An arginine stands out on one helix of the bacterial ribonuclease VapC, offering a binder both a charged tip to pair with and an aliphatic stem to lean on. Beside it lies a leucine-rich patch, bordered by a serine and several glutamates.

The target sequence: MFLLDSDTVIFALKGNPAVRANLKVHLEAPIKVSVVTCMELYYGAYKSQKVNSNLAKIRTLEESLEVIPLGPEISGVFGKLKAQLESSGARLDDFDLAIAACALAYDLTLVTNNTKHFRRVEGLKLANWTKYP

The starting binder, a 118-residue nanobody: EVQLQESGGGLVQAGGSLRLSCAASGSLIRYYDAGWYRQAPGKQREVVAVISRFGGIKYVDSVKGRFTISRDNAKNTVYLQMNSLKPEDTAVYYCNVQYVLLPDEGEWGKGTLVTVSS

Predicted starting complex, target first:
């Protein structure tokens, strides 16, 4: 099961050929996004030249994919992860930590093109769909 | 490439029922989100009901409680059960399949006419 970050969703919608190939290979797998990804997409839409068009695309996405909220089951995982990274001298910003916590809490593979950044998180499964399968 | 064929349209009196079927070929329906749309004369095509490949269902408010969308992945078919039909439900009904992350790979059926007389 996969959790997509905002860049991966954007690459898919813009027709990136490697992301498309990975989507086709993984058609039978559940594909999810976090509410954090949705927040980033809405921010991008409101900054864009095509606000209403981009808002409509995001609403369609939210109707079609499971959106993982930042519920109580994420809170404990987030707190533990942040404390562990700080004690080891590593850090991620809070949005990246929240996305990583979602993936860990539900045992999802985080799909991102920023895998070097997320490798700091112990036990996090990572994939990069901008590389062909 | 997926191909879609609708059936089950026709003429029915108000208060009656119809069941629309959308048979898919060339690919498996389970890979797609599916939906029913309708277009009345002189109007834009509007969503009626959608069912995600993972089972999530949504309806437009005007059909809630009267219409039921379902899918049978073993028969490669999507259904629309239409009860308590009204003259304003008169339209050509279209089946659509889409994968939201591959928006240019969706397909439409040719449509089936539903006419509801008063």
């Amino acid at each position: 099961m996969f959790l997509l970050d905002s860049d991966t969703v954007i690459f898919a919608l813009k027709g990136n050929p490697a992301v498309r190939a990975n989507l086709k290979v993984h058609l039978e797998a559940p594909i999810k996004v976090s509410v954090v990804t949705c927040m980033e997409l809405y921010y991008g839409a409101y900054k864009s030249q095509k606000v209403n068009s981009n808002l409509a695309k995001i609403r369609t996405l939210e109707e079609s994919l499971e959106v993982i909220p930042l519920g109580p089951e994420i809170s404990g995982v987030f707190g533990k992860l942040k404390a562990q990274l700080e004690s080891s001298g590593a850090r991620l910003d809070d949005f990246d930590l929240a996305i990583a916590a979602c993936a860990l809490a539900y045992d999802l593979t985080l799909v991102t093109n920023n895998t070097k950044h997320f490798r700091r998180v112990e036990g996090l499964k990572l994939a990069n769909w901008t590389k062909y399968p | 490439e997926v191909q879609l064929q609708e059936s089950g349209g026709g003429l029915v009196q108000a208060g009656g029922s119809l069941r629309l079927s959308c048979a898919a070929s060339g690919s498996l329906i389970r890979y797609y989100d599916a939906g029913w749309y309708r277009q009345a004369p002189g109007k834009q095509r509007e969503v009626v009901a959608v069912i995600s490949r993972f089972g999530g269902i949504k309806y437009v408010d005007s059909v809630k409680g009267r219409f039921t969308i379902s899918r049978d992945n073993a028969k490669n078919t999507v259904y629309l059960q239409m009860n308590s039909l009204k003259p304003e439900d008169t339209a050509v009904y279209y089946c659509n399949v889409q994968y939201v992350l591959l928006p240019d790979e969706g397909e439409w059926g040719k449509g089936t006419l539903v006419t509801v007389s008063s």

Residues are numbered sequentially along each chain, with no antibody scheme. Nothing here was measured; every structure and outcome is a prediction.

At the start, the binder's CDR3 laid V100, L101 and L102 across the patch around target L23, L61 and L65, while its D104 and E105 paired with that arginine, R20. CDR1 met target L27 and E28, and CDR2 reached target P30 and E63.

## Variant 1: F54->V and L102->W

Binder F54, in CDR2, rested on target P30, and L102, in CDR3, lay against target R20, L23 and K24. With F54->V and L102->W, the prediction was that the binder might well bind far less avidly. No reliable pose emerged. An indole may have been too bulky against the helix, but the smaller side chain at 54 could equally have been responsible.

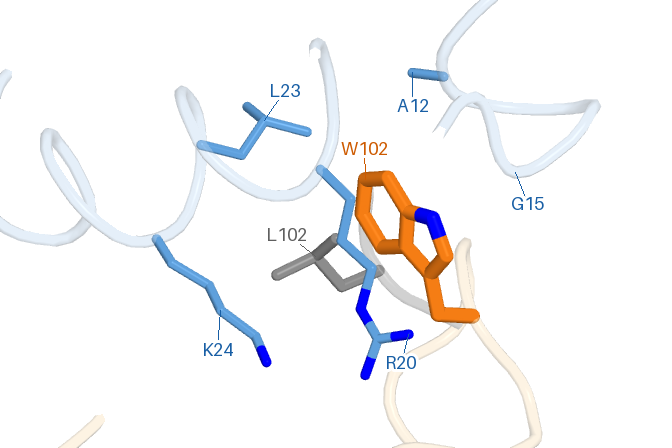
Binder L102->W near target R20, L23 and K24, with the old side chain gray, the new one orange and target residues blue. In every panel, a dashed line is a polar contact in that particular model; the text goes by what most predictions agree on, which may be fewer bonds.

## Variant 2: K58->N and L101->V

Consider K58->N and L101->V. Binder K58, in CDR2, formed a salt bridge with target E63, and L101 sat among target A12, L23 and L65. The pair hurt predicted binding badly, and the complex could not be modelled with confidence. Asparagine gave up the charge and valine shortened the reach into the hydrophobic patch, so either loss could have mattered.

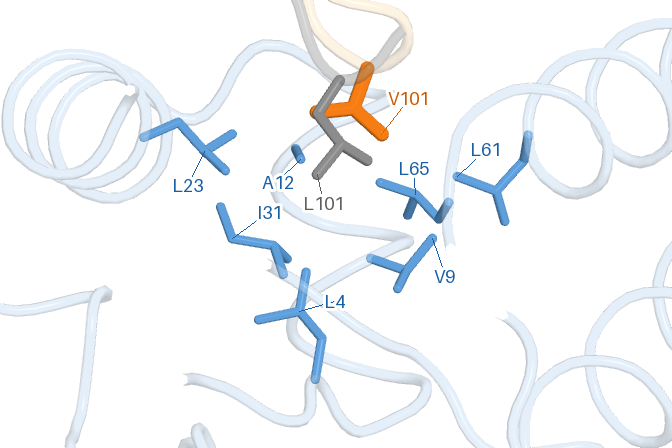
Binder L101->V among target A12, L23, L61 and L65.

## Variant 3: D33->S and V100->L

Binder D33, in CDR1, hydrogen-bonded to target S64, while V100 fitted against target T60, L61, S64 and L65. Carrying D33->S and V100->L, the binder was impaired in predicted binding relative to the running best, still the starting design. Its placement was uncertain. Leucine may have overfilled a space suited to compact valine, though the two mutations were not separated here.

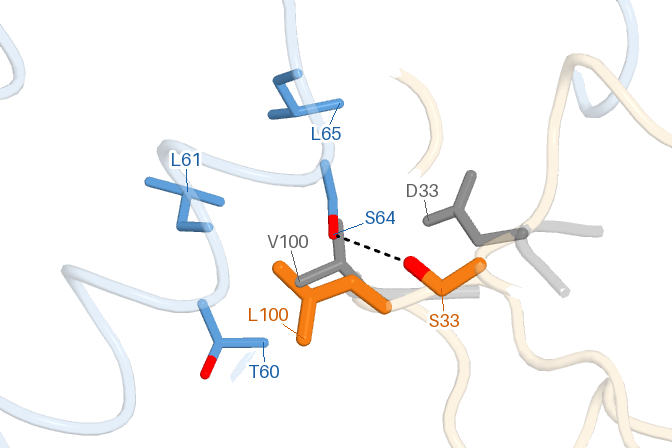
Binder V100->L and D33->S beside target T60, L61, S64 and L65.

## Variant 4: G56->V and L102->M

Binder G56, in CDR2, had no steady partner, and L102 lay along target R20, L23 and K24. Relative to the running best, G56->V and L102->M made a far better predicted binder, and both were carried forward.

V56 now touched target E63, and M102 kept the leucine's three neighbours. Binder S52 and R53 gained hydrogen bonds to the backbone of target E63 and S64, respectively, and binder Y32 met target L27. In exchange, binder R30 lost its salt bridge to target E28, F54 left target P30, and K58 stopped packing against E63. Valine plausibly helped seat CDR2 while flexible methionine adapted to the helix, but neither can take the credit alone.

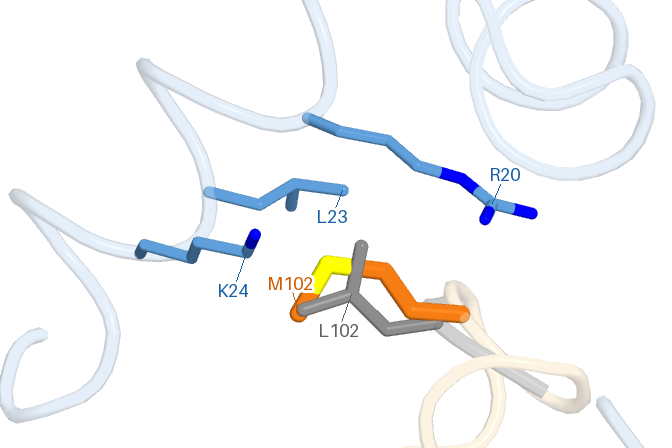
Binder L102->M against target R20, L23 and K24.

## Variant 5: V100->S and M102->D

Binder V100 contacted target T60, L61, S64 and L65, and M102 covered target R20, L23 and K24. The binder was changed by V100->S and M102->D, and what followed was a severe predicted impairment, with no trustworthy pose. Two polar groups probably made poor cover for the target's leucines, even with basic residues near the aspartate.

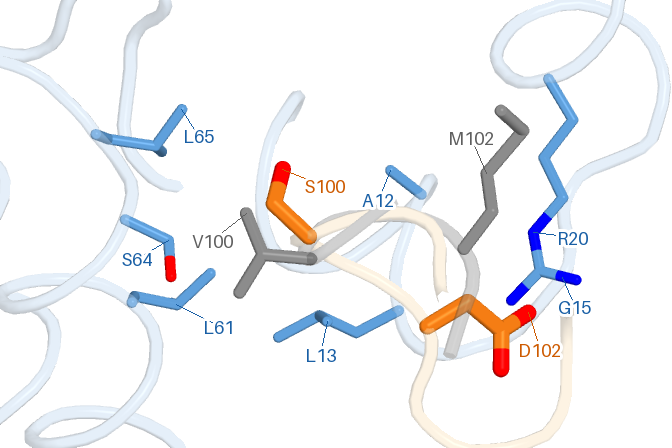
Binder V100->S and M102->D, laid onto the earlier design's pose, with target R20, L61, S64 and L65.

## Variant 6: D33->S

Binder D33 still hydrogen-bonded to target S64. With D33->S alone, the binder was expected to bind less avidly than the running best. Serine kept a hydrogen bond to S64, so the contacts did not explain the decline. Aspartate's charge or geometry may have supplied something a hydroxyl could not.

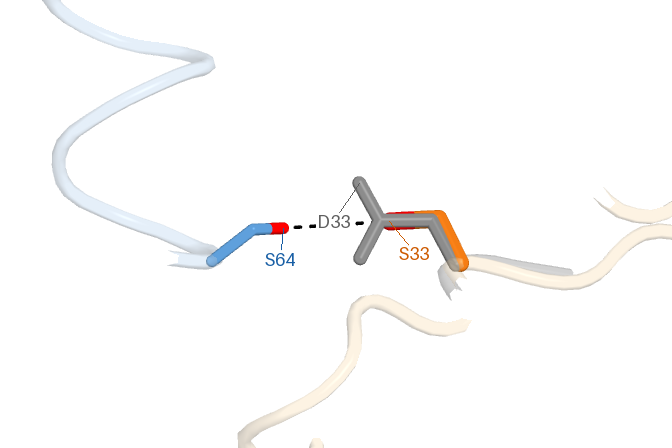
Binder D33->S beside target S64.

## Variant 7: D33->W and Y99->W

Take next D33->W and Y99->W, which replaced the binder's aspartate at target S64 and a CDR3 tyrosine resting on target L27. Together they hurt predicted binding.

The pose shifted. W33 lay against S64 and bonded to its backbone, while W99 met target K24. Binder Y32 left L27 for target I31 and E66, and binder Y31 lost target L27 and E28. Making room for two indoles seemingly displaced CDR1, and the new contacts did not compensate.

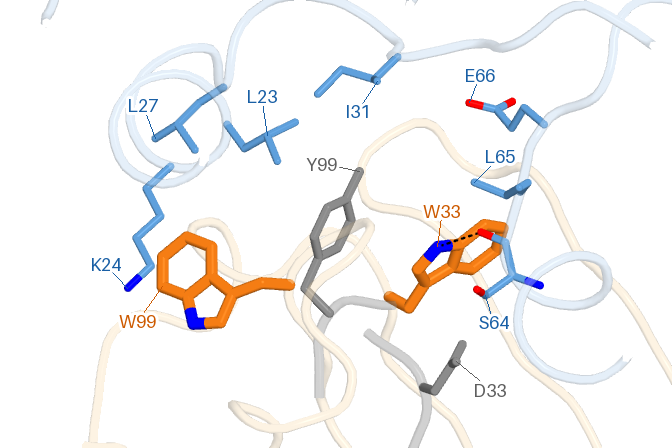
Binder Y99->W and D33->W with target K24, L27, I31, S64 and E66.

## Variant 8: Y31->R and D33->H

In CDR1, binder Y31 covered target L27 and E28, and D33 held target S64. Carrying Y31->R and D33->H, the binder was greatly impaired in computed binding against the running best. No dependable pose was found. Arginine might have looked a natural partner for E28, but losing the ring over L27, the aspartate at 33, or both probably cost more.

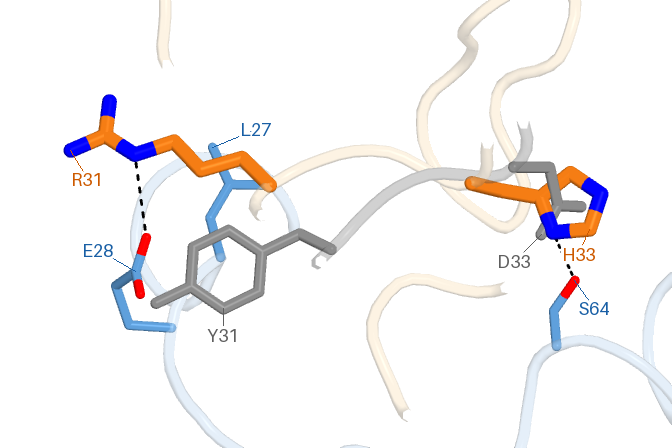
Binder Y31->R and D33->H near target L27, E28 and S64.

## Variant 9: Y99->H

Binder Y99 leaned on target L27, in a loop beside the hydrophobic patch. Relative to the running best, Y99->H made a better predicted binder, and it was kept. Histidine only grazed target L23 and L27, so added contact was not the explanation. Perhaps a smaller ring let the neighbouring CDR3 residues settle more comfortably.

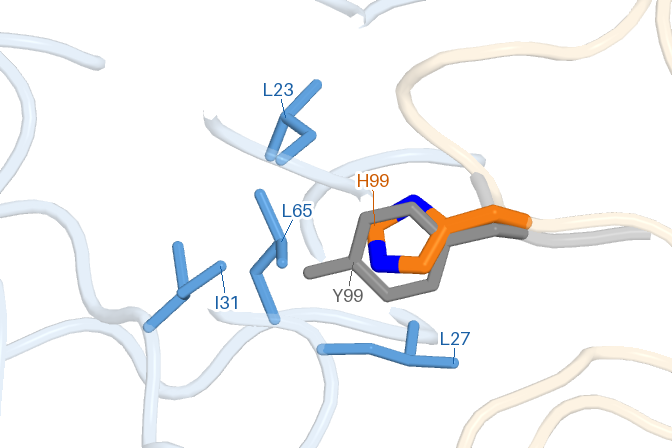
Binder Y99->H near target L23, L27, I31 and L65.

## Variant 10: Y31->W and L101->Y

Binder Y31 lay over target L27 and E28, and L101 now nestled among target L23, L61 and L65. After Y31->W and L101->Y, what followed was a large predicted loss of binding. The binder could not be placed reliably. Burying a tyrosine hydroxyl among leucines was a likely cost, although the tryptophan may have contributed.

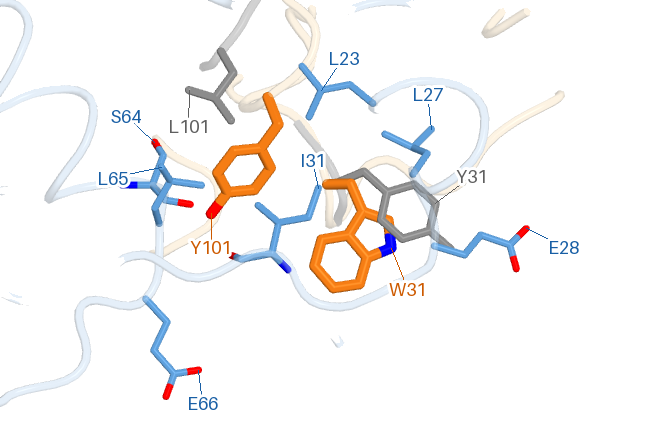
Binder L101->Y and Y31->W, laid onto the earlier design's pose, with target L23, L27, E28 and L65.

## Variant 11: D33->N and V56->F

Binder D33 bonded to target S64, and V56 touched target E63. With D33->N and V56->F, the modelled binder looked likely to bind less avidly. N33 and F56 each kept the same partner, leaving no obvious cause in the contacts. As with serine, a neutral hydrogen-bonding residue may have been an incomplete substitute at 33, or the phenyl ring may have fitted less well than valine.

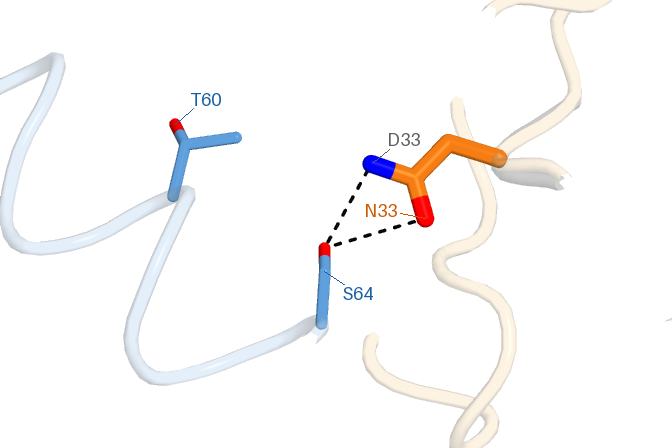
Binder D33->N beside target T60 and S64.

## Variant 12: F54->D and L101->V

Now consider F54->D and L101->V. By this stage binder F54 lay across target S64, L65 and E66, while L101 contacted target L23, L61 and L65. The mutations hurt predicted binding severely and left no credible pose. Aspartate may have been repelled by the nearby glutamates. This was also the second steep decline involving V101, which suggested that valine was too short, though it was never tested alone.

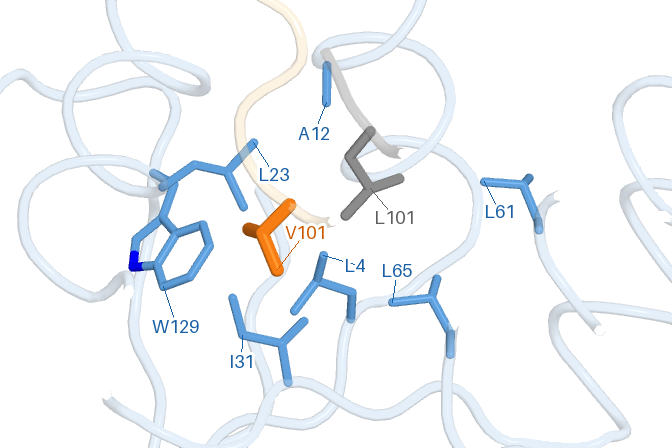
Binder L101->V, laid onto the earlier design's pose, among target A12, L23, L61 and L65.

## Variant 13: Y31->W and M102->L

Binder Y31 touched target L27 and E28, and M102 touched target R20, L23 and K24. Carrying Y31->W and the reversion M102->L, the binder was impaired in predicted binding compared with the running best.

W31 lay on target E28, A29 and P30, away from L27. L102 kept R20 and L23 but traded K24 for L27, which binder H99 also now contacted. Binder D104 lost its salt bridge to target R20, a plausible cost that either mutation could have caused.

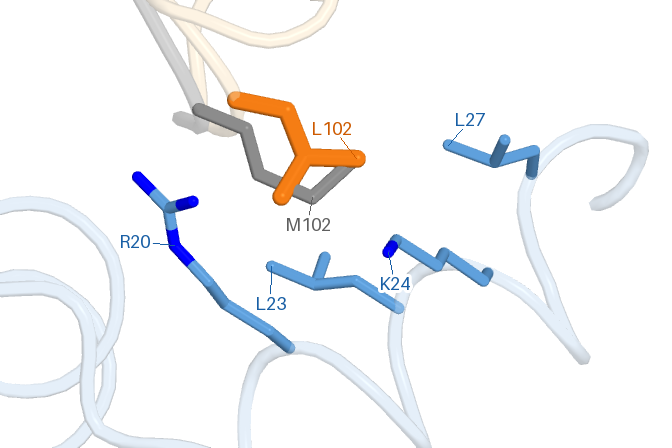
Binder M102->L with target R20, L23, K24 and L27.

## Variant 14: P103->F

Binder P103, in CDR3, rested against target L13. The binder was changed by P103->F alone, and the predicted consequence was a large impairment. Phenylalanine still touched L13, so no lost partner accounted for it. Proline restricts the backbone, and it probably shaped the loop between the hydrophobic residues before it and the acidic pair after it.

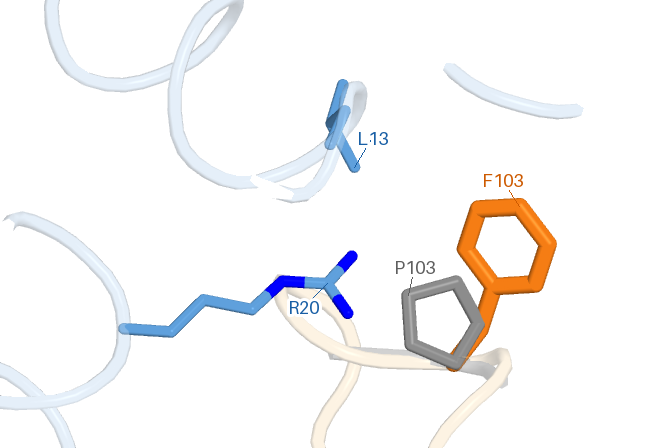
Binder P103->F near target L13 and R20.

## Variant 15: F54->M and L101->F

Binder F54 covered target S64, L65 and E66, and L101 sat among target L23, L61 and L65. With F54->M and L101->F, the binder was predicted to hold the target less avidly.

Both residues nevertheless gained neighbours: M54 added target E63, and F101 added target L4, V9, A12 and L13. The ring may have crowded the patch, or methionine may have paid for its flexibility. Touching more of the target did not guarantee a better fit.

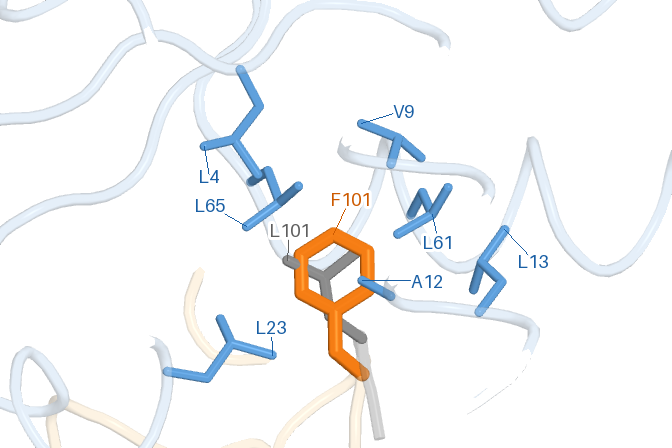
Binder L101->F among target L4, V9, A12, L13, L23, L61 and L65.

## Variant 16: L28->N and F54->L

Binder L28, in CDR1, made no lasting target contact, and F54 lay on target S64, L65 and E66. Relative to the running best, L28->N and F54->L made a better binder in the prediction, and both were retained.

N28 also had no steady partner, while L54 settled on target E63, S64 and L65. Binder R53 no longer packed against S64, nor binder E105 against target R20, though their polar bonds survived. Leucine may have suited this helix end better, or asparagine may have helped CDR1 indirectly.

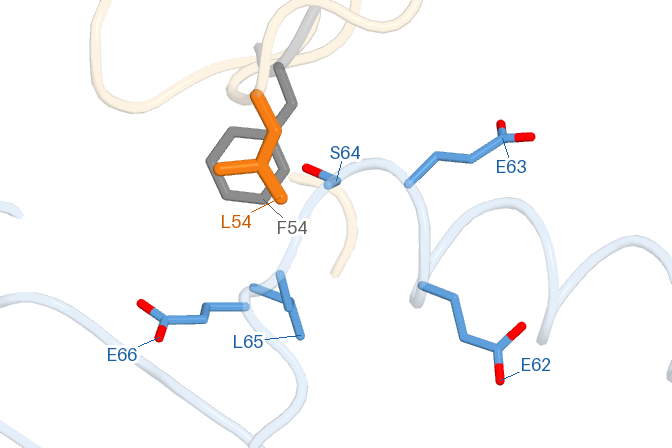
Binder F54->L along target E63, S64, L65 and E66.

## Variant 17: S52->D

Turn to S52->D, in CDR2, where the binder's serine hydrogen-bonded to the backbone of target E63. The mutation hurt predicted binding greatly. D52 found no steady partner, and the losses spread: binder Y32 left target L27, D33 lost target S64, and L54 lost target L65. A carboxylate cannot donate a hydrogen bond as serine does, and its charge near E63 probably unsettled the surrounding interface.

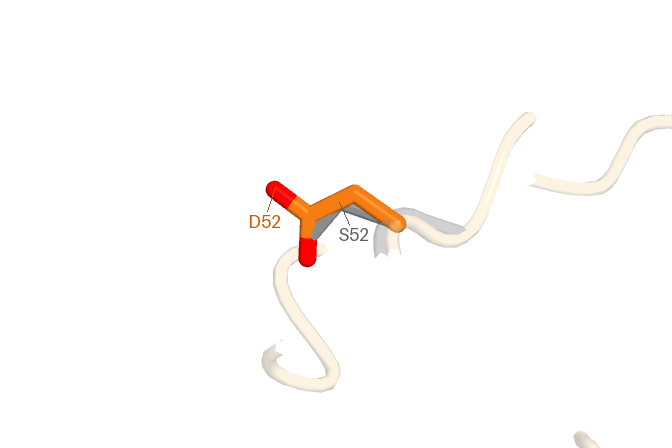
Binder S52->D, with the old binder laid onto the new pose and no target residue near enough to draw.

## What this target wants

The overall best was variant 16, predicted to bind far better than the start. It carried L28->N, F54->L, G56->V, Y99->H and L102->M.

Its sequence: EVQLQESGGGLVQAGGSLRLSCAASGSNIRYYDAGWYRQAPGKQREVVAVISRLGVIKYVDSVKGRFTISRDNAKNTVYLQMNSLKPEDTAVYYCNVQHVLMPDEGEWGKGTLVTVSS

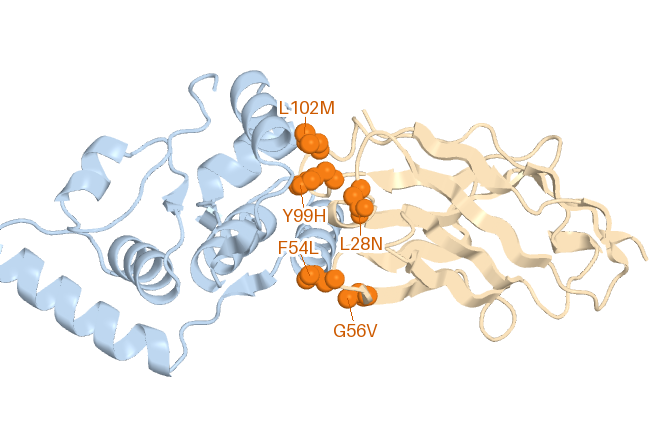
The final complex, with the target pale blue, the binder pale orange and side chains that differ from the start as orange spheres.

The predictions favored a CDR3 core of moderately sized, nonaromatic hydrophobic residues: V100 against target L61 and L65, L101 among the target's leucines, and M102 along target R20, L23 and K24. These preferences came from paired mutations, whereas single mutations supported proline at 103 and histidine over tyrosine at 99. Binder D104 and E105, never varied, supplied salt bridges to target R20, with E105 also reaching K24.

Around target E63 and S64, the favored binder had aspartate at 33, a small hydroxyl at 52, aliphatic side chains at 54 and 56, a bond from R53 to the target backbone and a salt bridge from K58. Its Y31 and Y32 covered target L27.

The predictions argued against polar or aromatic replacements at binder positions 100 to 102, shortening L101, putting phenylalanine in place of P103, replacing D33, and placing an acid at 52.